Substitutions in a nanobody against a DUF433 domain-containing protein from Haliscomenobacter sp.

Target: MLFIALSNNFMDLNKTAMTALQKVEALLSEFTPGERAMLIQKVADGDAQAFLGIEKTLGVCGGSACIIPTRIPVWSLVASKKLGFNDAELLENYPTLRQQDLDNAWNYYLIYQKEIESKMLQNNEA

Starting nanobody, numbered sequentially along the chain: QVQLQESGGGLVQAGGSLRLSCAASGNNFRIINAGWYRQAPGKEREFVAAIELPFIINYADSVKGRFTISRDNAKNTVYLQMNSLKPEDTAVYYCASGANKYWGQGTQVTVSS

Backbone model:
Amino acid sequence: MLFIALSNNFMDLNKTAMTALQKVEALLSEFTPGERAMLIQKVADGDAQAFLGIEKTLGVCGGSACIIPTRIPVWSLVASKKLGFNDAELLENYPTLRQQDLDNAWNYYLIYQKEIESKMLQNNEA
Amino acid sequence: QVQLQESGGGLVQAGGSLRLSCAASGNNFRIINAGWYRQAPGKEREFVAAIELPFIINYADSVKGRFTISRDNAKNTVYLQMNSLKPEDTAVYYCASGANKYWGQGTQVTVSS
């Protein structure tokens, strides 16, 4: 995790162009209630690799689900919780994280428990 | 305030061993990630070793096989066992934690021939 936390400093995030998210945000005020309902459904049906604040990206965290824009994997946070570390202790050890990032990680784990537990087993090696 | 305190430095002959300790205290801080860095006079600080829960351990190439990083969670302490010491290992050794947010004041290690 220390190396993971340090390596996240140099992730090439975005150039000066608007991201897809920024474009959607600009249009939200124009949505009707029906259009918002359809958008929510499309997001809910979207790629399992894209979850609120979490991505699975090849070449990042070995493809593991990670808190964006950090390179901190969800499996490592879950492993720390299982060892008895609480949210406050995690936040103190990872200055780039916010409480909402941890909440997103716990929600991800509730939904994708097998994926996360498999990653913990794979990374339990020296 | 979170404080990291190194100890265990000193003078040792080449081929000898030392064990450094880094104990954390304050704000109920419990170490999850920690690393050792060293700085010789006139040189830049360099990475030595890091340990991160649950089982992520990394070493600089120059110390692999000679140094071992470990931890004791009950004591909130991280250790660096340094074996087969060489004169080029002479430096001030610093402990860092909280993804390098917190640093100790350093402990001197001097390896004589």

All structures and binding effects here are model predictions, and experiments might show otherwise.

1. The binder bearing F to Y at position 55 is predicted to stick to the target about as well as the starting design, the initial template. In CDR2, F55 rests against target N124, while Y55 only grazes N123 and N124. The added hydroxyl finds no steady partner, and the template stays.

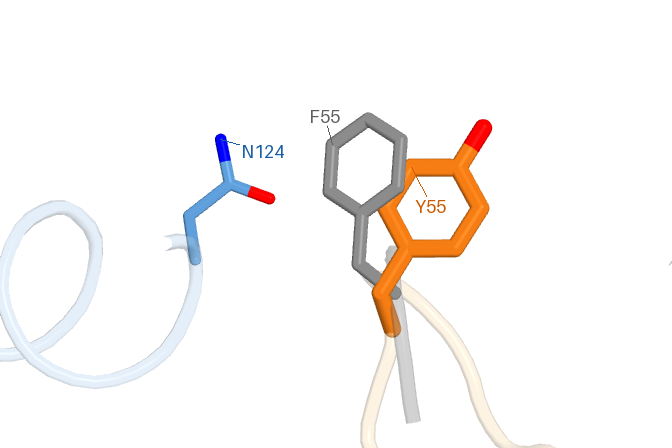
F to Y at position 55 near target N124, with the old side chain gray, the new one orange and target residues blue. These views use one predicted model apiece and draw its polar contacts as dashes; the text follows the consensus of the predictions, so the two can differ.

2. Combining P to I at position 54, I to H at 56 and A to L at 99 is predicted to preserve affinity. I54 loses the proline's contacts with target W75 and A79, while H56 still meets W75. In CDR3, L99 trades a backbone hydrogen bond with target N93 for packing against Y94 and P95. Gains and losses may cancel, and none of the substitutions is kept.

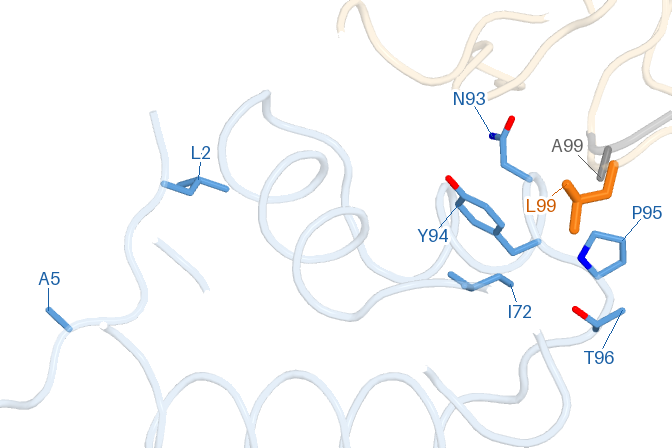
A to L at position 99, with target N93, Y94 and P95.

3. The variant with I to R at position 32 binds far worse in the model and has no reliable placement on the target. I32, in CDR1, lies against target F85, L90, N93 and Y94. This largely nonpolar pocket probably cannot accommodate a long, charged side chain.

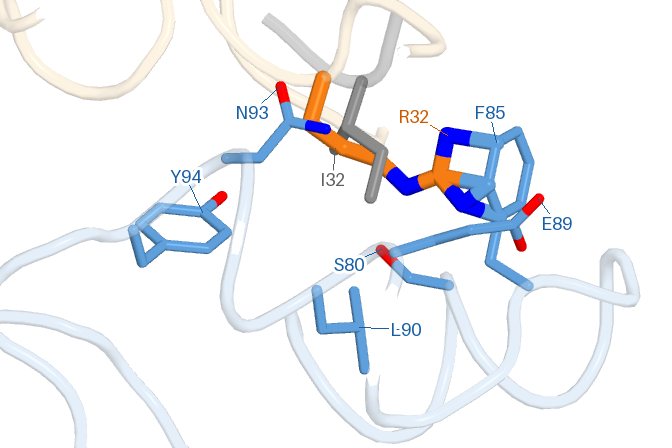
I to R at position 32, with target F85, L90, N93 and Y94.

4. The binder bearing F to Q at position 29, E to P at 52 and P to S at 54 is expected to stick far less well than the template. The substitutions remove the ring lying on target E92 and N93, the carboxylate bonded to Y94, and the proline against W75 and A79. No dependable complex emerges, and their effects cannot be separated.

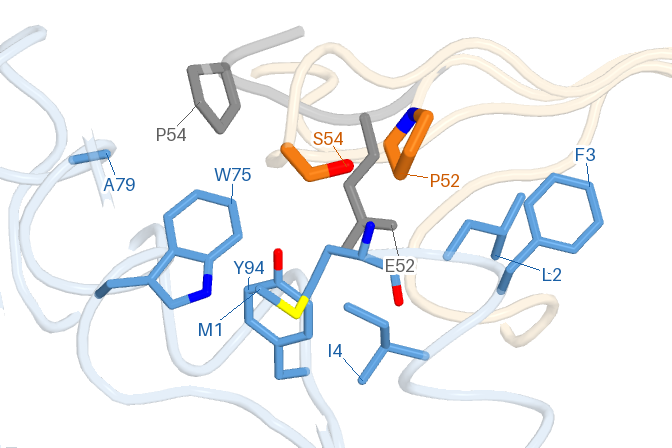
P to S at position 54 and E to P at 52, laid onto the template's pose, with target W75, A79 and Y94.

5. Substituting I to L at position 32 is predicted to enhance affinity. Leucine keeps the contacts with target F85, N93 and Y94 and the backbone hydrogen bond to N93, but reaches S80 instead of L90. Binder L53 also settles against target Y94. The different branching may improve the fit without adding polarity, and this variant becomes the template.

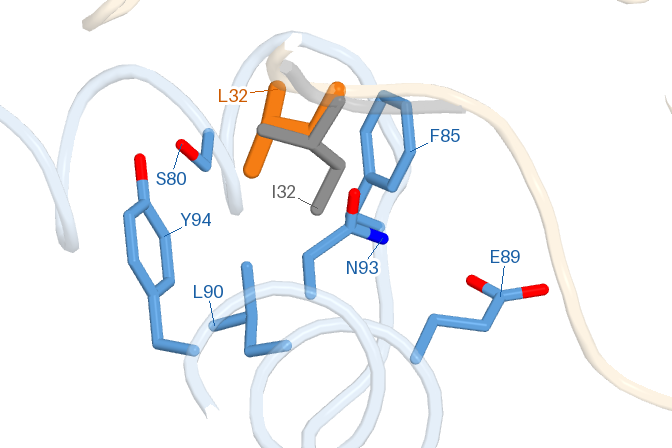
I to L at position 32, with target S80, F85, L90 and Y94.

6. The variant with L to Q at position 32 is computed to bind far worse. Glutamine adds hydrogen bonds to target S80 and Y94, but the binder shifts, and its L53 moves from target P73, S76 and Y94 to L83 and F85. The new bonds apparently do not repay the cost of burying a polar amide.

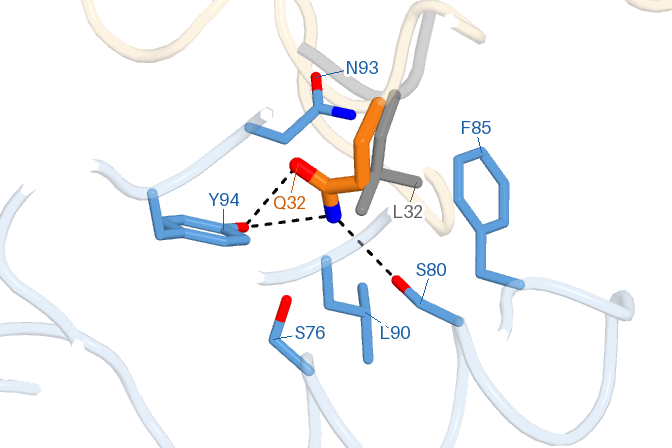
L to Q at position 32, with target S80, F85 and Y94.

7. With L to S at position 32, G to Y at 98 and Y to R at 102, the binder is predicted to stick far less well and cannot be placed with confidence. Serine may underfill the pocket, tyrosine may crowd the spot where G98 skims target E92, N93 and P95, and the ring of Y102 no longer lies on target E92. Any of these could contribute.

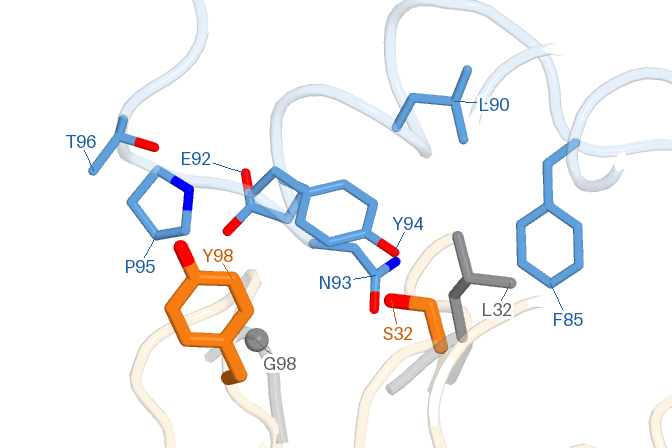
L to S at position 32 and G to Y at 98, laid onto the template's pose, with target F85, N93 and P95.

8. Substituting L to Y at position 32 is predicted to reduce affinity sharply, leaving no trustworthy binding geometry. The space that leucine fills between target S80, F85, N93 and Y94 seems to favor a medium aliphatic group over a bulky ring with a polar tip.

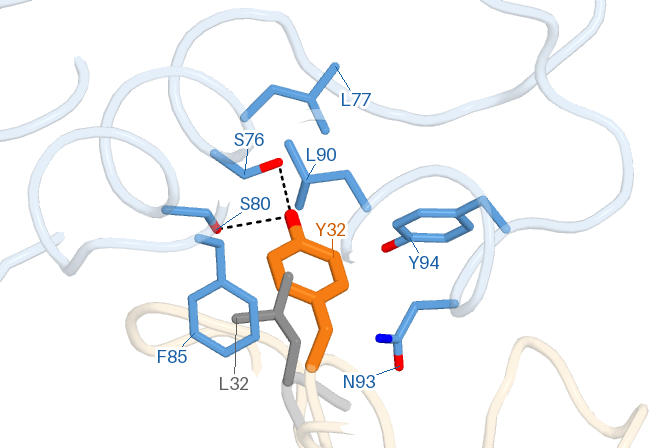
L to Y at position 32, with target S80, F85 and Y94.

9. The variant with L to I at position 32, P to I at 54 and F to Y at 55 binds better in the model and becomes the template. The restored I32 regains target L90. Where P54 met target A79 and S80, I54 meets S76, S80, L83 and F85, and Y55 extends beyond N124 to W75, A79 and L83. Neither CDR2 substitution brought a gain in variant 1 or 2, so they may work together to cover this nonpolar helix face.

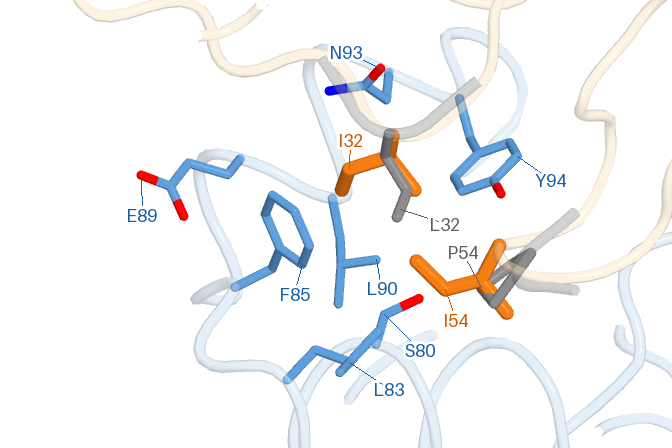
L to I at position 32 and P to I at 54, with target S80, L83, F85 and L90.

10. The binder bearing F to P at position 29, I to G at 54 and Y to M at 102 is predicted to stick far less well, with no credible docked arrangement. Both rings that lay on target E92 are gone, as is the side chain against S76, S80, L83 and F85. Lost packing is a likely cause, though no single substitution can be blamed.

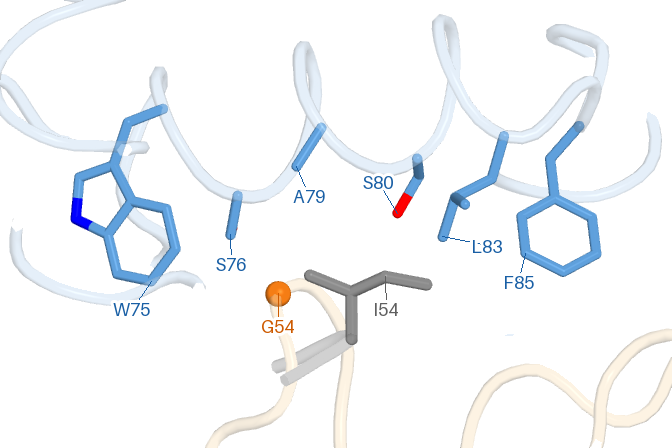
I to G at position 54, with target S76, S80, L83 and F85.

11. Combining E to P at position 52, L to G at 53 and A to S at 99 is predicted to enhance affinity, and all three enter the template. E52 only brushed target Y94, whereas the backbone of P52 hydrogen-bonds to it. G53 gives up leucine's packing on target P73, S76 and Y94, while binder I54 gains target A79. S99 adds a hydrogen bond to the backbone of target N93. The proline and glycine pair may reshape CDR2 favorably, but no contribution is isolated.

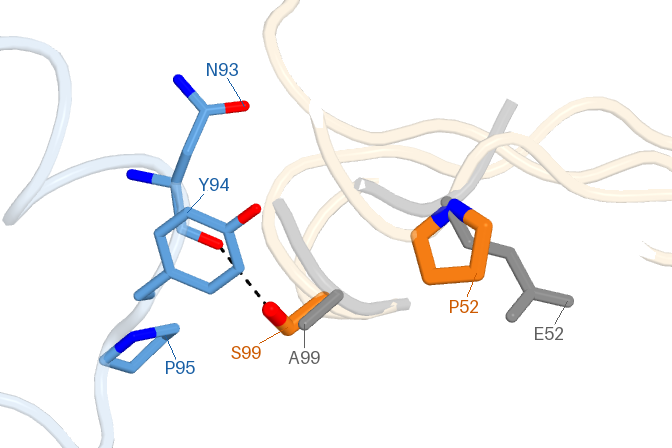
A to S at position 99 and E to P at 52, with target N93, Y94 and P95.

12. The variant with S to G at position 99 is expected to bind about as well, so serine stays. Glycine loses the side-chain hydrogen bond but keeps the backbone bond with target N93. The hydroxyl therefore appears dispensable, which points to the CDR2 substitutions as the likelier source of the previous gain.

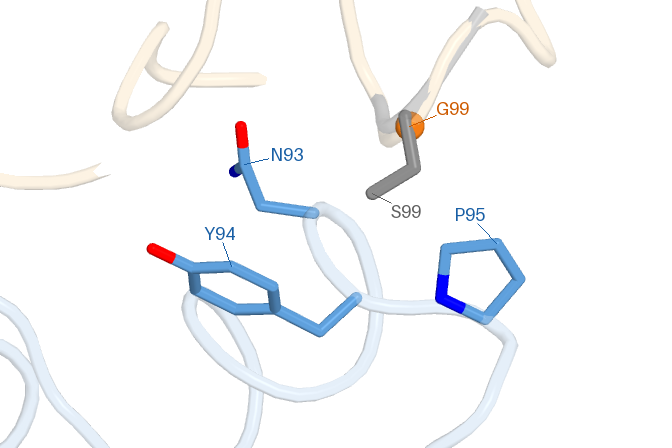
S to G at position 99, with target N93, Y94 and P95.

13. The binder bearing I to Y at position 31 is predicted to stick far less well than the template. Both residues make only glancing contact with target F85 and N93, so direct contacts do not explain the drop. The ring may disturb CDR1, since binder R30 and I32 lose their packing on target E89, and framework residue N73 leaves target F85.

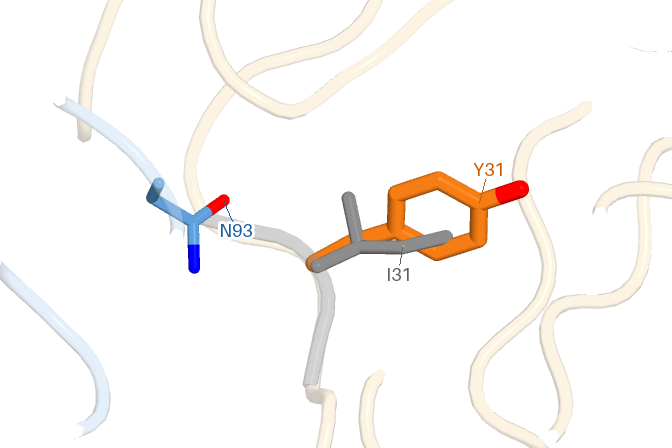
I to Y at position 31, with target N93.

14. Together, R to T at position 30, Y to L at 55 and S to K at 99 are predicted to reduce affinity greatly. T30 hydrogen-bonds to target E89 but lacks arginine's salt bridge to it and its bond to the G84 backbone. L55 exchanges target N123 for M120, and K99 adds packing on Y94 and P95. Binder K101 also loses its salt bridge with target E92. Weaker charge pairing is plausible, although the substitutions are not tested separately.

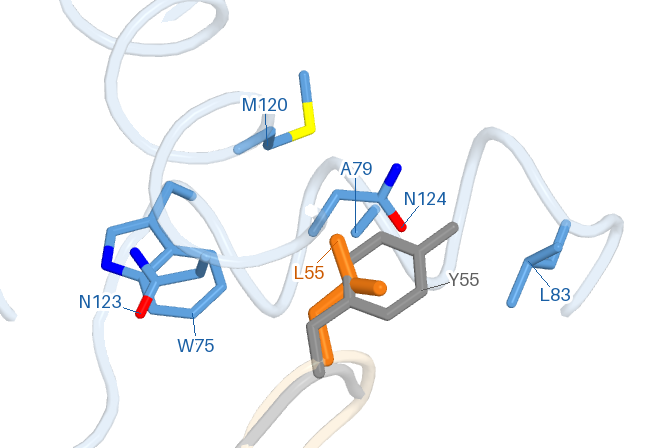
Y to L at position 55, with target W75, A79, M120 and N124.

15. The variant with F to R at position 29 binds far worse in the model. Phenylalanine covers target E92 and N93, whereas arginine touches only E92 and forms no salt bridge. Binder N33 and K101 also lose their packing on target Y94 and P95, respectively. Despite the nearby acids, a flat ring seems to serve better here than a positive charge.

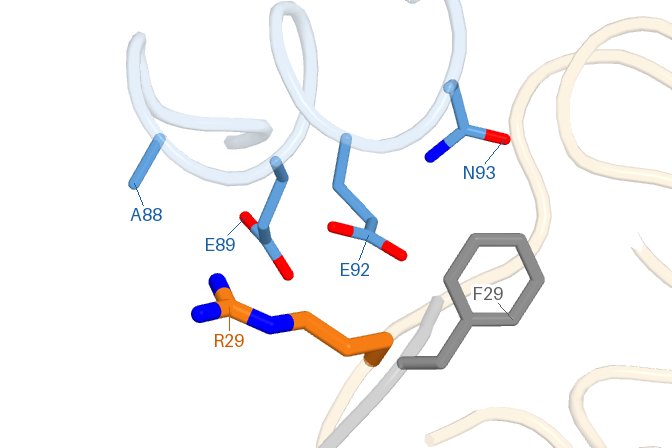
F to R at position 29, with target E89, E92 and N93.

16. The binder bearing F to S at position 29 is predicted to stick less well than the template. Serine keeps no lasting contact with the target, but binder N28 moves against target A88, E89 and E92. This partial replacement of the ring's packing may explain why the loss is milder than with arginine.

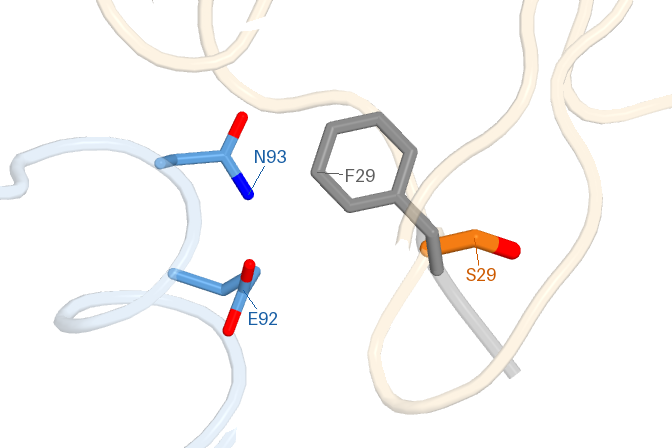
F to S at position 29, with target E92 and N93.

17. Substituting Y to G at position 55 is predicted to reduce affinity steeply. Tyrosine spans target W75, A79, N123 and N124, while glycine scarcely reaches W75 and N123. Backbone hydrogen bonds from binder N33 to target N93 and from binder P52 to target Y94 also disappear, suggesting that the ring helps seat both loops.

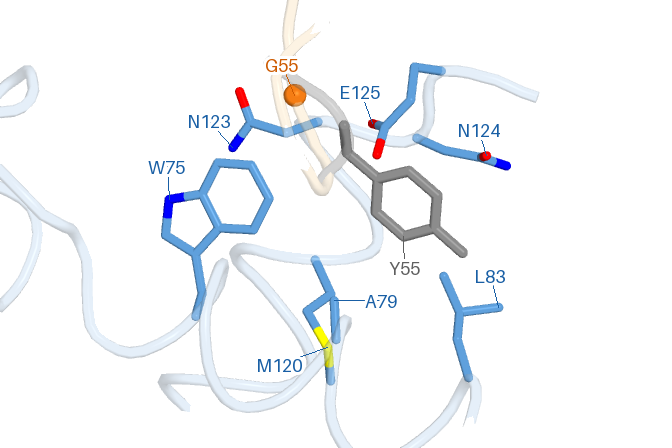
Y to G at position 55, with target W75, A79, N123 and N124.

The best design is variant 11, which has a confidently modelled interface and is predicted to bind far better than the start. It carries E to P at position 52, L to G at 53, P to I at 54, F to Y at 55 and A to S at 99.

Final sequence: QVQLQESGGGLVQAGGSLRLSCAASGNNFRIINAGWYRQAPGKEREFVAAIPGIYIINYADSVKGRFTISRDNAKNTVYLQMNSLKPEDTAVYYCASGSNKYWGQGTQVTVSS

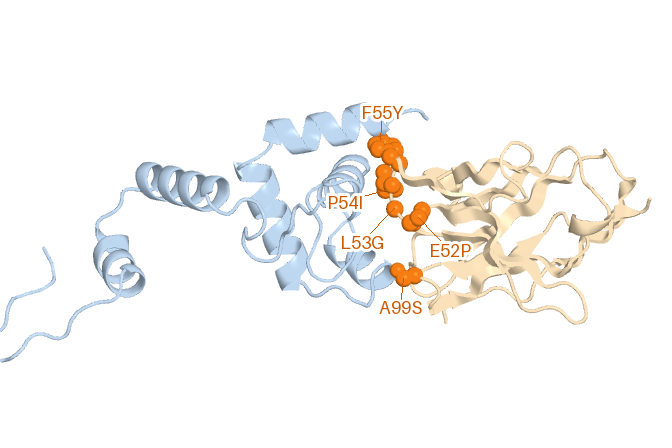
The final complex, with the target pale blue, the binder pale orange and side chains that differ from the start as orange spheres.

The predictions favor a medium aliphatic side chain, isoleucine or leucine, at binder position 32, against target F85 and N93. Around it they favor an aromatic ring at 29 over target E92 and N93, and isoleucine over tyrosine at 31. In CDR2, the preferred combination is P52 and G53 followed by a nonpolar residue at 54 and an aromatic one at 55, covering the target helix from W75 to L83 and reaching N124.

At the acidic edge, the best design pairs binder R30 with target E89, and binder K101 and Y102 with target E92, though none of these is tested alone. Position 99 accepts glycine as readily as serine, with its backbone bonded to target N93. The predictions argue against charged, polar or aromatic residues at 32, against removing the ring at 29 or 55, and against trading nonpolar packing for extra hydrogen bonds.